# Side-chain choices in a nanobody against a DUF1905 protein

The target is a DUF1905 domain-containing protein from Bacteroidota, and the sequence used here may be just one domain of it.

Target sequence: MISFTTTLLQFAEQGEKTGWTYIEIPADMAEKLKPGNKKSFRVKGKLDNFSIKSVAIMPMGGGRFILAVNAGMRKGIGKRKGAMVKVQLQEDKTEKPFDGDLLACLDDDQEAKAGWDKLTKGHQRYFSTWIESAKTEATKTKRLTMSMKALVKGWGYSEMIRAAKAEKDGL

Starting nanobody (VHH): QLQLVESGGGLVQAGGSLRLSCTASGSTAFMGWFRQGPGKEREFVAVIMTAQGFTYYVDSVKGRFTISRDNAKNTLYLQMNSLKSEDTAVYYCAATVRESGTLRNYWGKGTRVTVSS

Structure prediction before any mutation:
């Protein structure tokens, strides 16, 4: 969690009501937020007392990042360009989307959904990442089938992989 | 003083496409497009980060407009597809430059886009 105060900036002509409002995240704060990272990533936290989740920040060069301050955020903090805002941020790893085909399969299978809902989000992500990494449709279908069977049994990803290895060794 | 010169505006039928260009006379931190329709206030359309190429769009143009940049030529583009009559406006190129530690905005004179029904 990092904390700092900065000014709301606007990409607009002076006096205009509409424009792109943003804040700059200094390089030293960005380094503390996610060390060694130079690519866009998602954050959560607060602008003043307004909570934000799943917000992408974008590199602008020199180790600095930009956070776009959308209309909802502006309404929530009640501030315009030039105002100071207190910023509290940490990386939001929970905003990473799960595989759409996996979610669709879960919607169609009550027992697998029950097993899925018992997992932490971190353990849910192991399944989703494995399915998304498939290079062919056939491999993805196989991984989806294996995942659904494991979830029905109340298994996590590691249990599924160990069971699949044990089955394969019986060849 | 940064100079911005837009081109590519014109008359196009609804559903058509048009590409706007903007050449900058110097380095920028980021560049973008704004537009002002008849009787309306100027509104943000899209922005691109010069160094990393990240983009952000207003919701009304997502999936239809693409902002891009040729870094070698200091040239910004806006590819506008599936144009609607509501896209009729004067389109302004804009850029932000870091000068003496502060960010300063610059504006082009605009190029007119008319979308007919």
């Amino acid at each position: 969690m990092i904390s700092f105060t900065t000014t709301l900036l606007q990409f607009a002509e002076q006096g205009e009501k509409t424009g792109w409002t943003y804040i700059e995240i200094p390089a030293d704060m960005a380094e503390k937020l996610k060390p060694g990272n130079k690519k866009s990533f998602r954050v959560k936290g607060k602008l003043d007392n307004f909570s934000i989740k799943s917000v992408a920040i974008m590199p602008m060069g020199g180790g600095r990042f930009i956070l776009a301050v959308n209309a909802g955020m502006r309404k929530g903090i009640g501030k315009r360009k030039g105002a100071m805002v207190k910023v509290q941020l940490q990386e939001d790893k929970t905003e990473k989307p799960f595989d759409g085909d996996l979610l669709a399969c879960l919607d169609d299978d009550q027992e697998a959904k029950a097993g899925w809902d018992k997992l932490t989000k971190g353990h849910q992500r192991y399944f989703s990442t494995w399915i998304e990494s498939a290079k062919t449709e056939a491999t993805k279908t196989k991984r989806l089938t294996m995942s659904m069977k494991a979830l029905v049994k109340g298994w996590g990803y590691s249990e599924m992989i160990r069971a699949a290895k044990a089955e394969k060794d019986g060849l | 003083q940064l100079q911005l010169v837009e081109s590519g505006g014109g008359l196009v039928q609804a559903g058509g496409s048009l590409r706007l260009s903007c050449t900058a006379s110097g380095s920028t931190a980021f560049m973008g497009w704004f537009r002002q329709g008849p009787g309306k206030e100027r509104e943000f359309v899209a922005v691109i980060m010069t160094a990393q190429g990240f983009t952000y769009y207003v919701d009304s143009v997502k999936g239809r407009f693409t902002i891009s940049r040729d870094n070698a030529k200091n040239t910004l583009y806006l590819q506008m597809n599936s144009l609607k009559s509501e896209d009729t406006a004067v389109y302004y190129c804009a850029a932000t430059v870091r000068e003496s530690g502060t960010l300063r905005n610059y504006w082009g004179k605009g190029t007119r886009v008319t979308v007919s029904s």

The site spans strands and loops of the target. The strands supply aromatic and hydrophobic residues, including F11, W20, Y22, M58, P59, M60 and I66, along with the charged E24 and R64. The loops add polar residues such as E13, E16, T18, K39 and S40. Numbering runs sequentially along each chain and follows no antibody scheme.

Every structure and outcome here is computed, and none has been measured. Each variant is made from the best design so far, initially the starting nanobody, and compared with it.

## M49->A

Q: The binder's M49 rests against the target's W20 and I66. What happens when it is shortened to alanine?

A: The result is a predicted loss, and M49 stays. The variant has no reliable pose from which to read contacts. A methyl group probably cannot reach the hydrophobic surface that the long, flexible methionine covers.

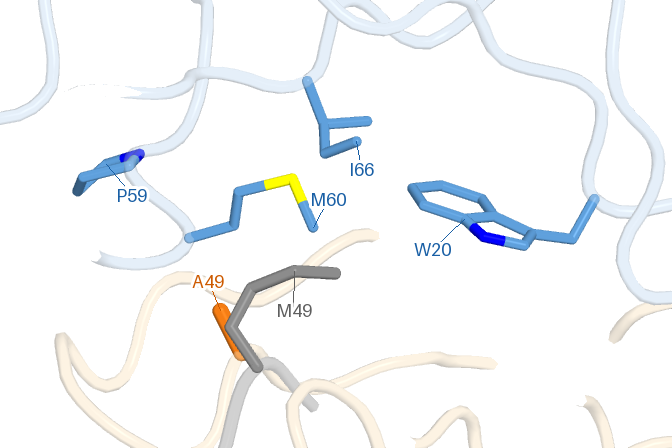
M49->A beside the target's W20, P59, M60 and I66, with the old side chain in gray, the new one in orange and target residues in blue. The close-ups each come from a single predicted structure, whose polar contacts are dashed; the description keeps to bonds found in a majority of the models.

## A94->M

Q: The binder's A94 lies against the target's F11. How does a longer hydrophobic side chain, methionine, fare there?

A: It gives a predicted loss, so alanine is kept. The nanobody cannot be placed with confidence. Since alanine already reaches the ring, there may be no room for more atoms.

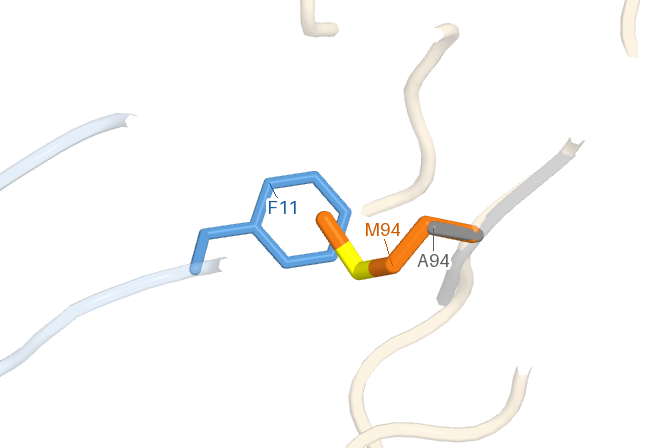
A94->M near the target's F11, with the variant laid onto the earlier design's pose.

## G32->I/A95->I/R98->W

Q: The binder's G32 and A95 only graze the target's F11. Its R98 forms a salt bridge with the target's E24 while lying against the like-charged R64. What follows from making the first two isoleucine and the third tryptophan?

A: Together they bring a predicted loss, and none is retained. No dependable binding arrangement emerges. Crowding near the target's F11 and removal of the salt bridge are both plausible causes, but this variant cannot separate them.

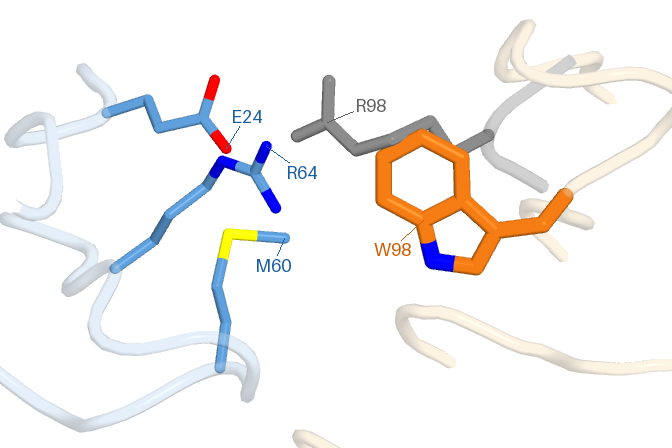
R98->W with the target's E24, M60 and R64, overlaid on the earlier design's pose.

## G32->L

Q: The binder's G32 has no side chain and makes only glancing contact with the target's F11. What does leucine do here as a single mutation?

A: Leucine leads to a predicted loss, and glycine remains. The pose is uncertain. As may be true of isoleucine, the added bulk could take space needed by the target's ring or by neighboring binder residues.

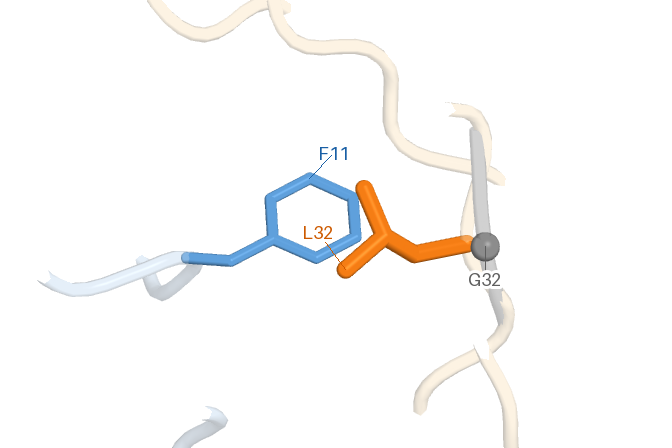
G32->L next to the target's F11, superimposed on the earlier design's pose.

## F54->Y

Q: The binder's F54 sits against the target's S40, M58 and P59. Tyrosine keeps the ring and adds a hydroxyl. What is the effect?

A: This is a predicted loss, so F54 stays. With no trustworthy model of the complex, the cause is unclear. The hydroxyl might crowd the target or become buried without a hydrogen-bond partner.

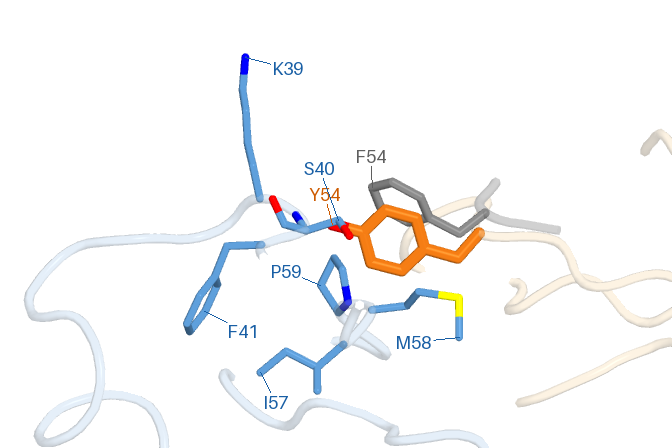
F54->Y among the target's K39, S40, F41, I57, M58 and P59, laid onto the earlier design's pose.

## N105->A

Q: The binder's N105 hydrogen-bonds to the target's backbone at Q10 and A12. How does alanine compare?

A: Alanine produces a predicted loss and is set aside. The nanobody finds no well-defined position. A methyl group cannot hydrogen-bond, which suggests that the asparagine's polar contacts help hold this edge of the interface.

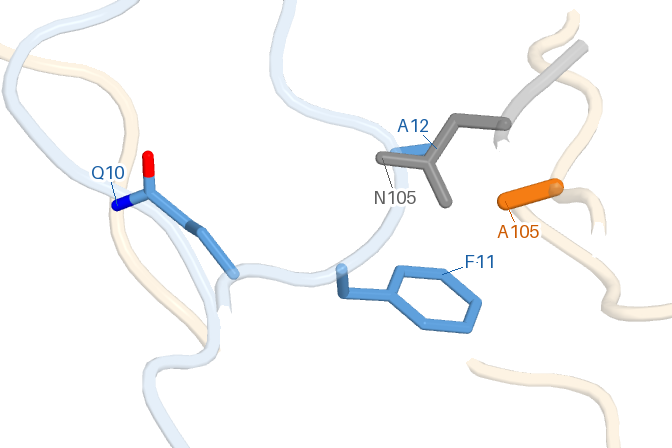
N105->A alongside the target's Q10, F11 and A12.

## A51->W

Q: The binder's A51 has no consistent contact with the target. What comes of placing tryptophan there?

A: The prediction is essentially unchanged, and A51 is kept. Tryptophan does reach the target's M60 and G61. Perhaps it lies too exposed to bury much surface, so an added contact need not mean a better design.

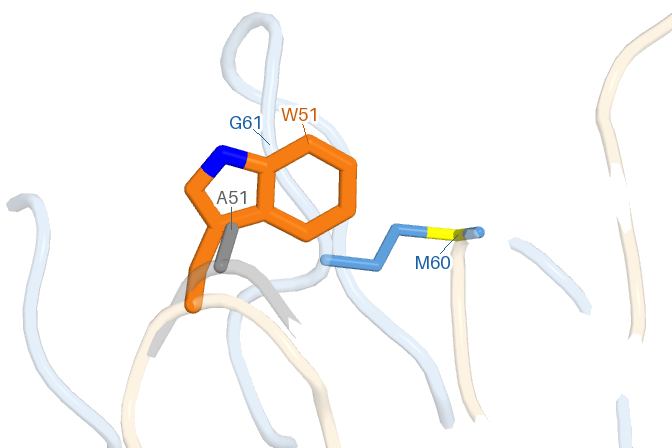
A51->W with the target's M60 and G61.

## M31->Y/Q52->I/N105->V

Q: The binder's M31 brushes the target's F11, its Q52 leans on the target's P59, and its N105 bonds to the target's backbone at Q10 and A12. How do tyrosine, isoleucine and valine fare in their places?

A: The combination is a predicted loss and is dropped. It yields no convincing pose. Valine, like alanine, lacks a hydrogen-bonding side chain at 105, although either of the other mutations could also be responsible.

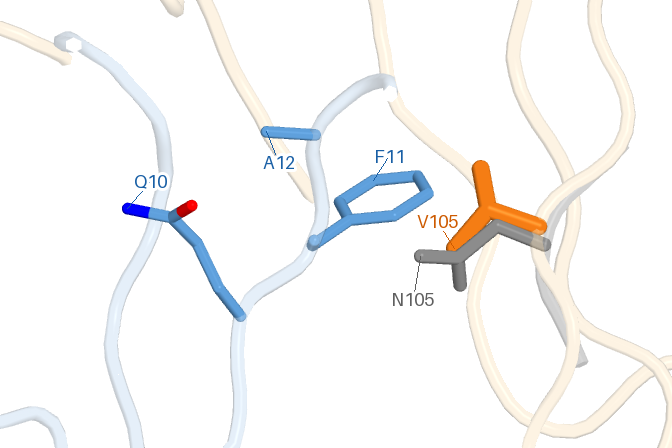
N105->V by the target's Q10, F11 and A12, overlaid on the earlier design's pose.

## Q52->D

Q: The binder's Q52 contacts the target's P59. What happens with aspartate, which is shorter and negatively charged?

A: Aspartate brings a predicted gain, and this variant becomes the best design so far. D52 still touches the target's P59 and now hydrogen-bonds to both the backbone and side chain of its S40. A short, strong acceptor probably suits this loop.

Elsewhere, the binder's M49 gains contact with the target's M58 and M60, and its A51 with the target's P59. The binder's R42 loses its packing and salt bridge with the target's E16, and its V47 leaves the target's F11, suggesting a small shift of the whole interface.

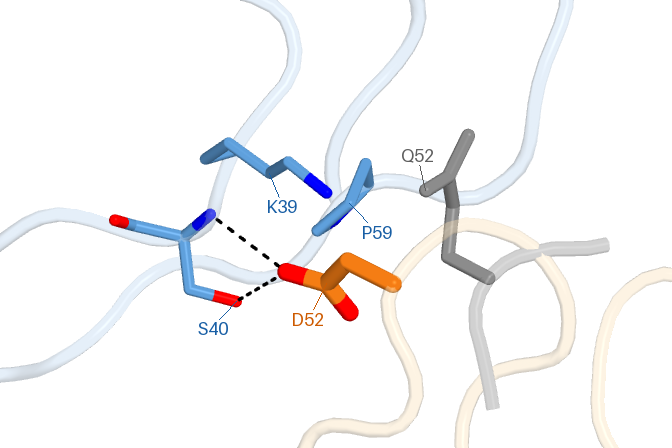
Q52->D beside the target's K39, S40 and P59.

## F30->L

Q: In the design carrying D52, the binder's F30 nestles among the target's F11, W20, Y22 and I66. How does leucine compare?

A: On its own it causes a predicted loss, so F30 stays. The complex is not confidently modelled. In these surroundings, the smaller side chain probably fills the largely aromatic patch less well than a ring does.

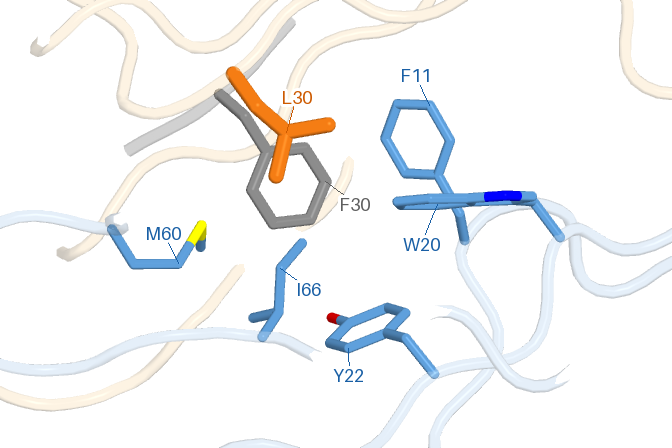
F30->L amid the target's F11, W20, Y22, M60 and I66.

## T96->A

Q: The binder's T96 makes only faint contact with the target's F11 and Y22. What does trimming it to alanine do?

A: A predicted gain follows, and A96 joins D52 in the best design so far. Alanine settles against the target's F11. The binder's E41 also gains a hydrogen bond to the backbone of the target's K17, while its F30 loses contact with the target's Y22. Removing a branched, partly polar side chain may let the target's F11 sit closer.

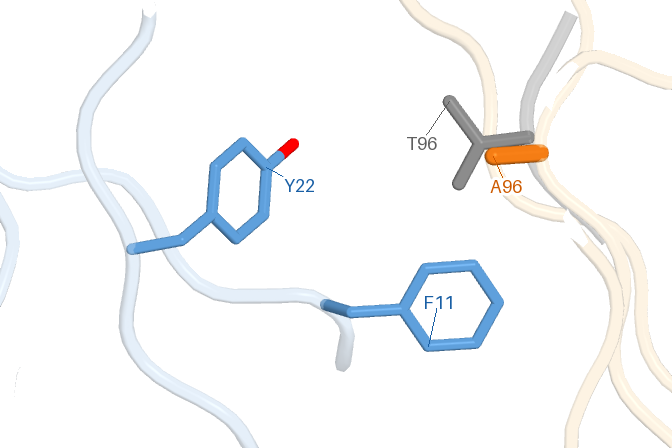
T96->A near the target's F11 and Y22.

## F30->L/F54->S/N105->Y

Q: The binder's F30 now touches the target's F11, W20 and I66. Its F54 meets the target's S40, A56 and M58, and its N105 rests on the target's F11. What happens when they become leucine, serine and tyrosine together?

A: The outcome is a large predicted gain, and all three mutations are carried forward. Y105 lies against the target's Q10 and F11 and hydrogen-bonds to its Q10 backbone and its Y22. L30 touches only the target's F11, and S54 only its M58. The binder's Y56 also reaches that methionine, while D52 loses its bond to the side chain of the target's S40.

Tyrosine may help by combining ring packing with polar bonds, and serine may relieve crowding, but no single mutation can be credited. Because F30->L alone is a predicted loss in an earlier design, its cost seems to be either outweighed or removed here.

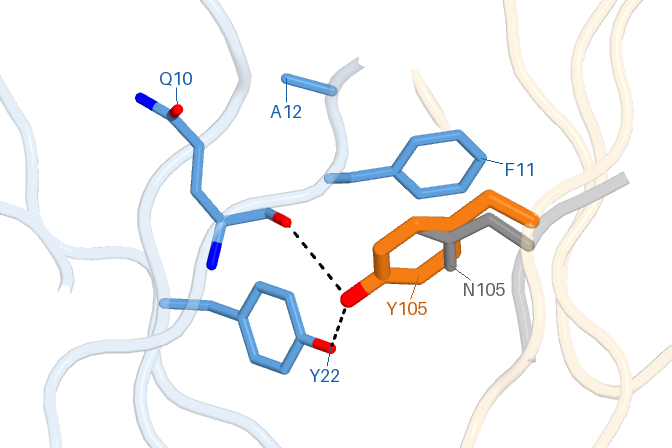
N105->Y with the target's Q10, F11, A12 and Y22.

## R98->M

Q: The binder's R98 still pairs with the target's E24 and lies against its positively charged R64. What is the effect of uncharged methionine?

A: There is no clear predicted change, so R98 remains. Methionine keeps the packing against the target's R64, to which the backbone of the binder's G101 now hydrogen-bonds. The binder's M49 loses contact with the target's I66. Giving up the salt bridge may roughly cancel the relief from charge repulsion.

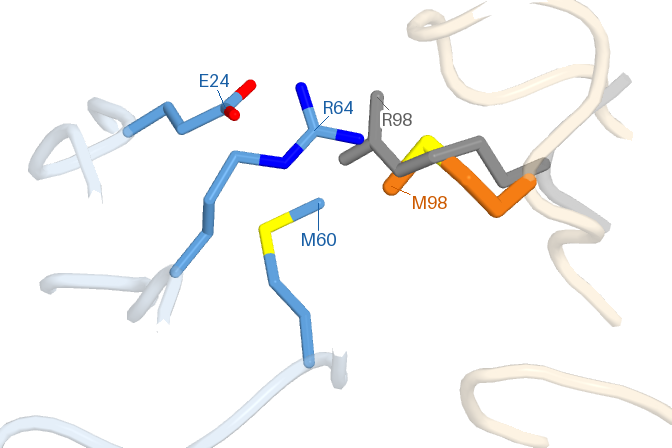
R98->M beside the target's E24, M60 and R64.

## S54->H

Q: The binder's S54 touches the target's M58. How does histidine, a polar ring, fare there?

A: Histidine gives a predicted loss, and serine is kept. H54 contacts the target's S40 as well as M58, and the binder's D52 regains its hydrogen bond to that serine's side chain. These contacts do not explain the result, though partly burying a polar ring could carry a cost.

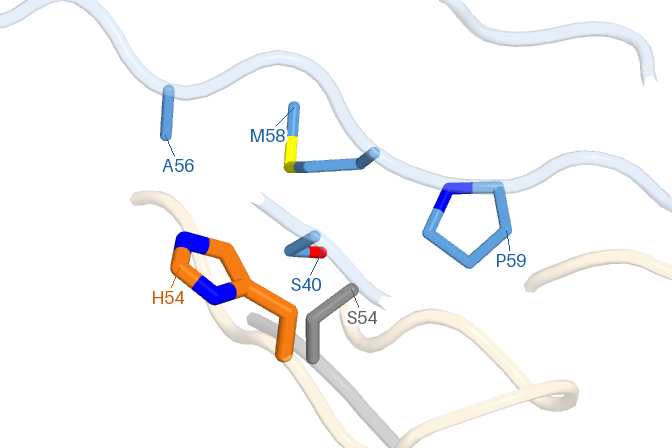
S54->H among the target's S40, A56, M58 and P59.

## A95->W

Q: The binder's A95 just skims the target's F11. What happens when it becomes tryptophan?

A: The variant shows a large predicted loss, and A95 stays. No reliable pose is found. The bulky ring probably disturbs the binder's surface around the target's F11, a reading consistent with the earlier variant containing A95->I.

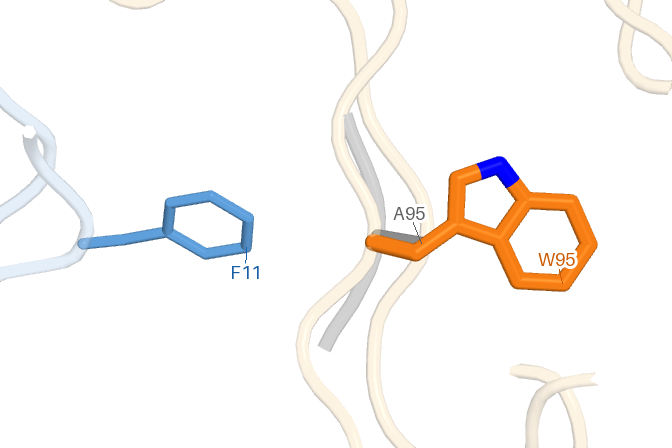
A95->W near the target's F11, superimposed on the earlier design's pose.

## What this target wants from a binder

The best design overall carries F30->L/Q52->D/F54->S/T96->A/N105->Y. It shows a large predicted gain over the start, with a confidently modelled interface.

Final sequence: QLQLVESGGGLVQAGGSLRLSCTASGSTALMGWFRQGPGKEREFVAVIMTADGSTYYVDSVKGRFTISRDNAKNTLYLQMNSLKSEDTAVYYCAAAVRESGTLRYYWGKGTRVTVSS

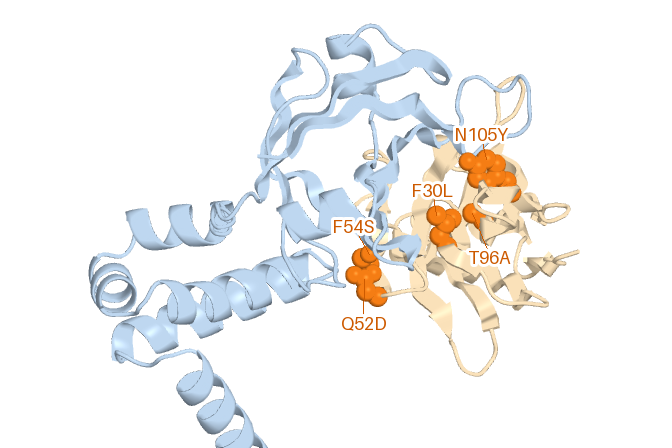
The whole final complex, with the target in pale blue, the binder in pale orange and side chains that differ from the start as orange spheres.

The predictions favor a close fit around the target's F11, made by the binder's L30, F34, Y105 and W107 together with small alanines at 94 and 96. They also favor hydrophobic cover for the neighboring strands: the binder's F34, F44, V47 and Y56 meet the target's W20, and its long M49 spans the target's M58, M60 and I66.

Around this core, the favored design has a short acceptor, D52, for the backbone of the target's S40, and a side chain at 105 that can both pack and hydrogen-bond. L30, S54 and Y105 are supported as a set. The binder's R42 and R98 form salt bridges with the target's E16 and E24, respectively, although the charge at 98 appears dispensable.

The predictions disfavor added bulk at binder positions 32, 94 and 95, alanine at 49 or 105, and the polar rings tyrosine and histidine at 54. Across these variants, fit appears to matter more than simply adding contacts.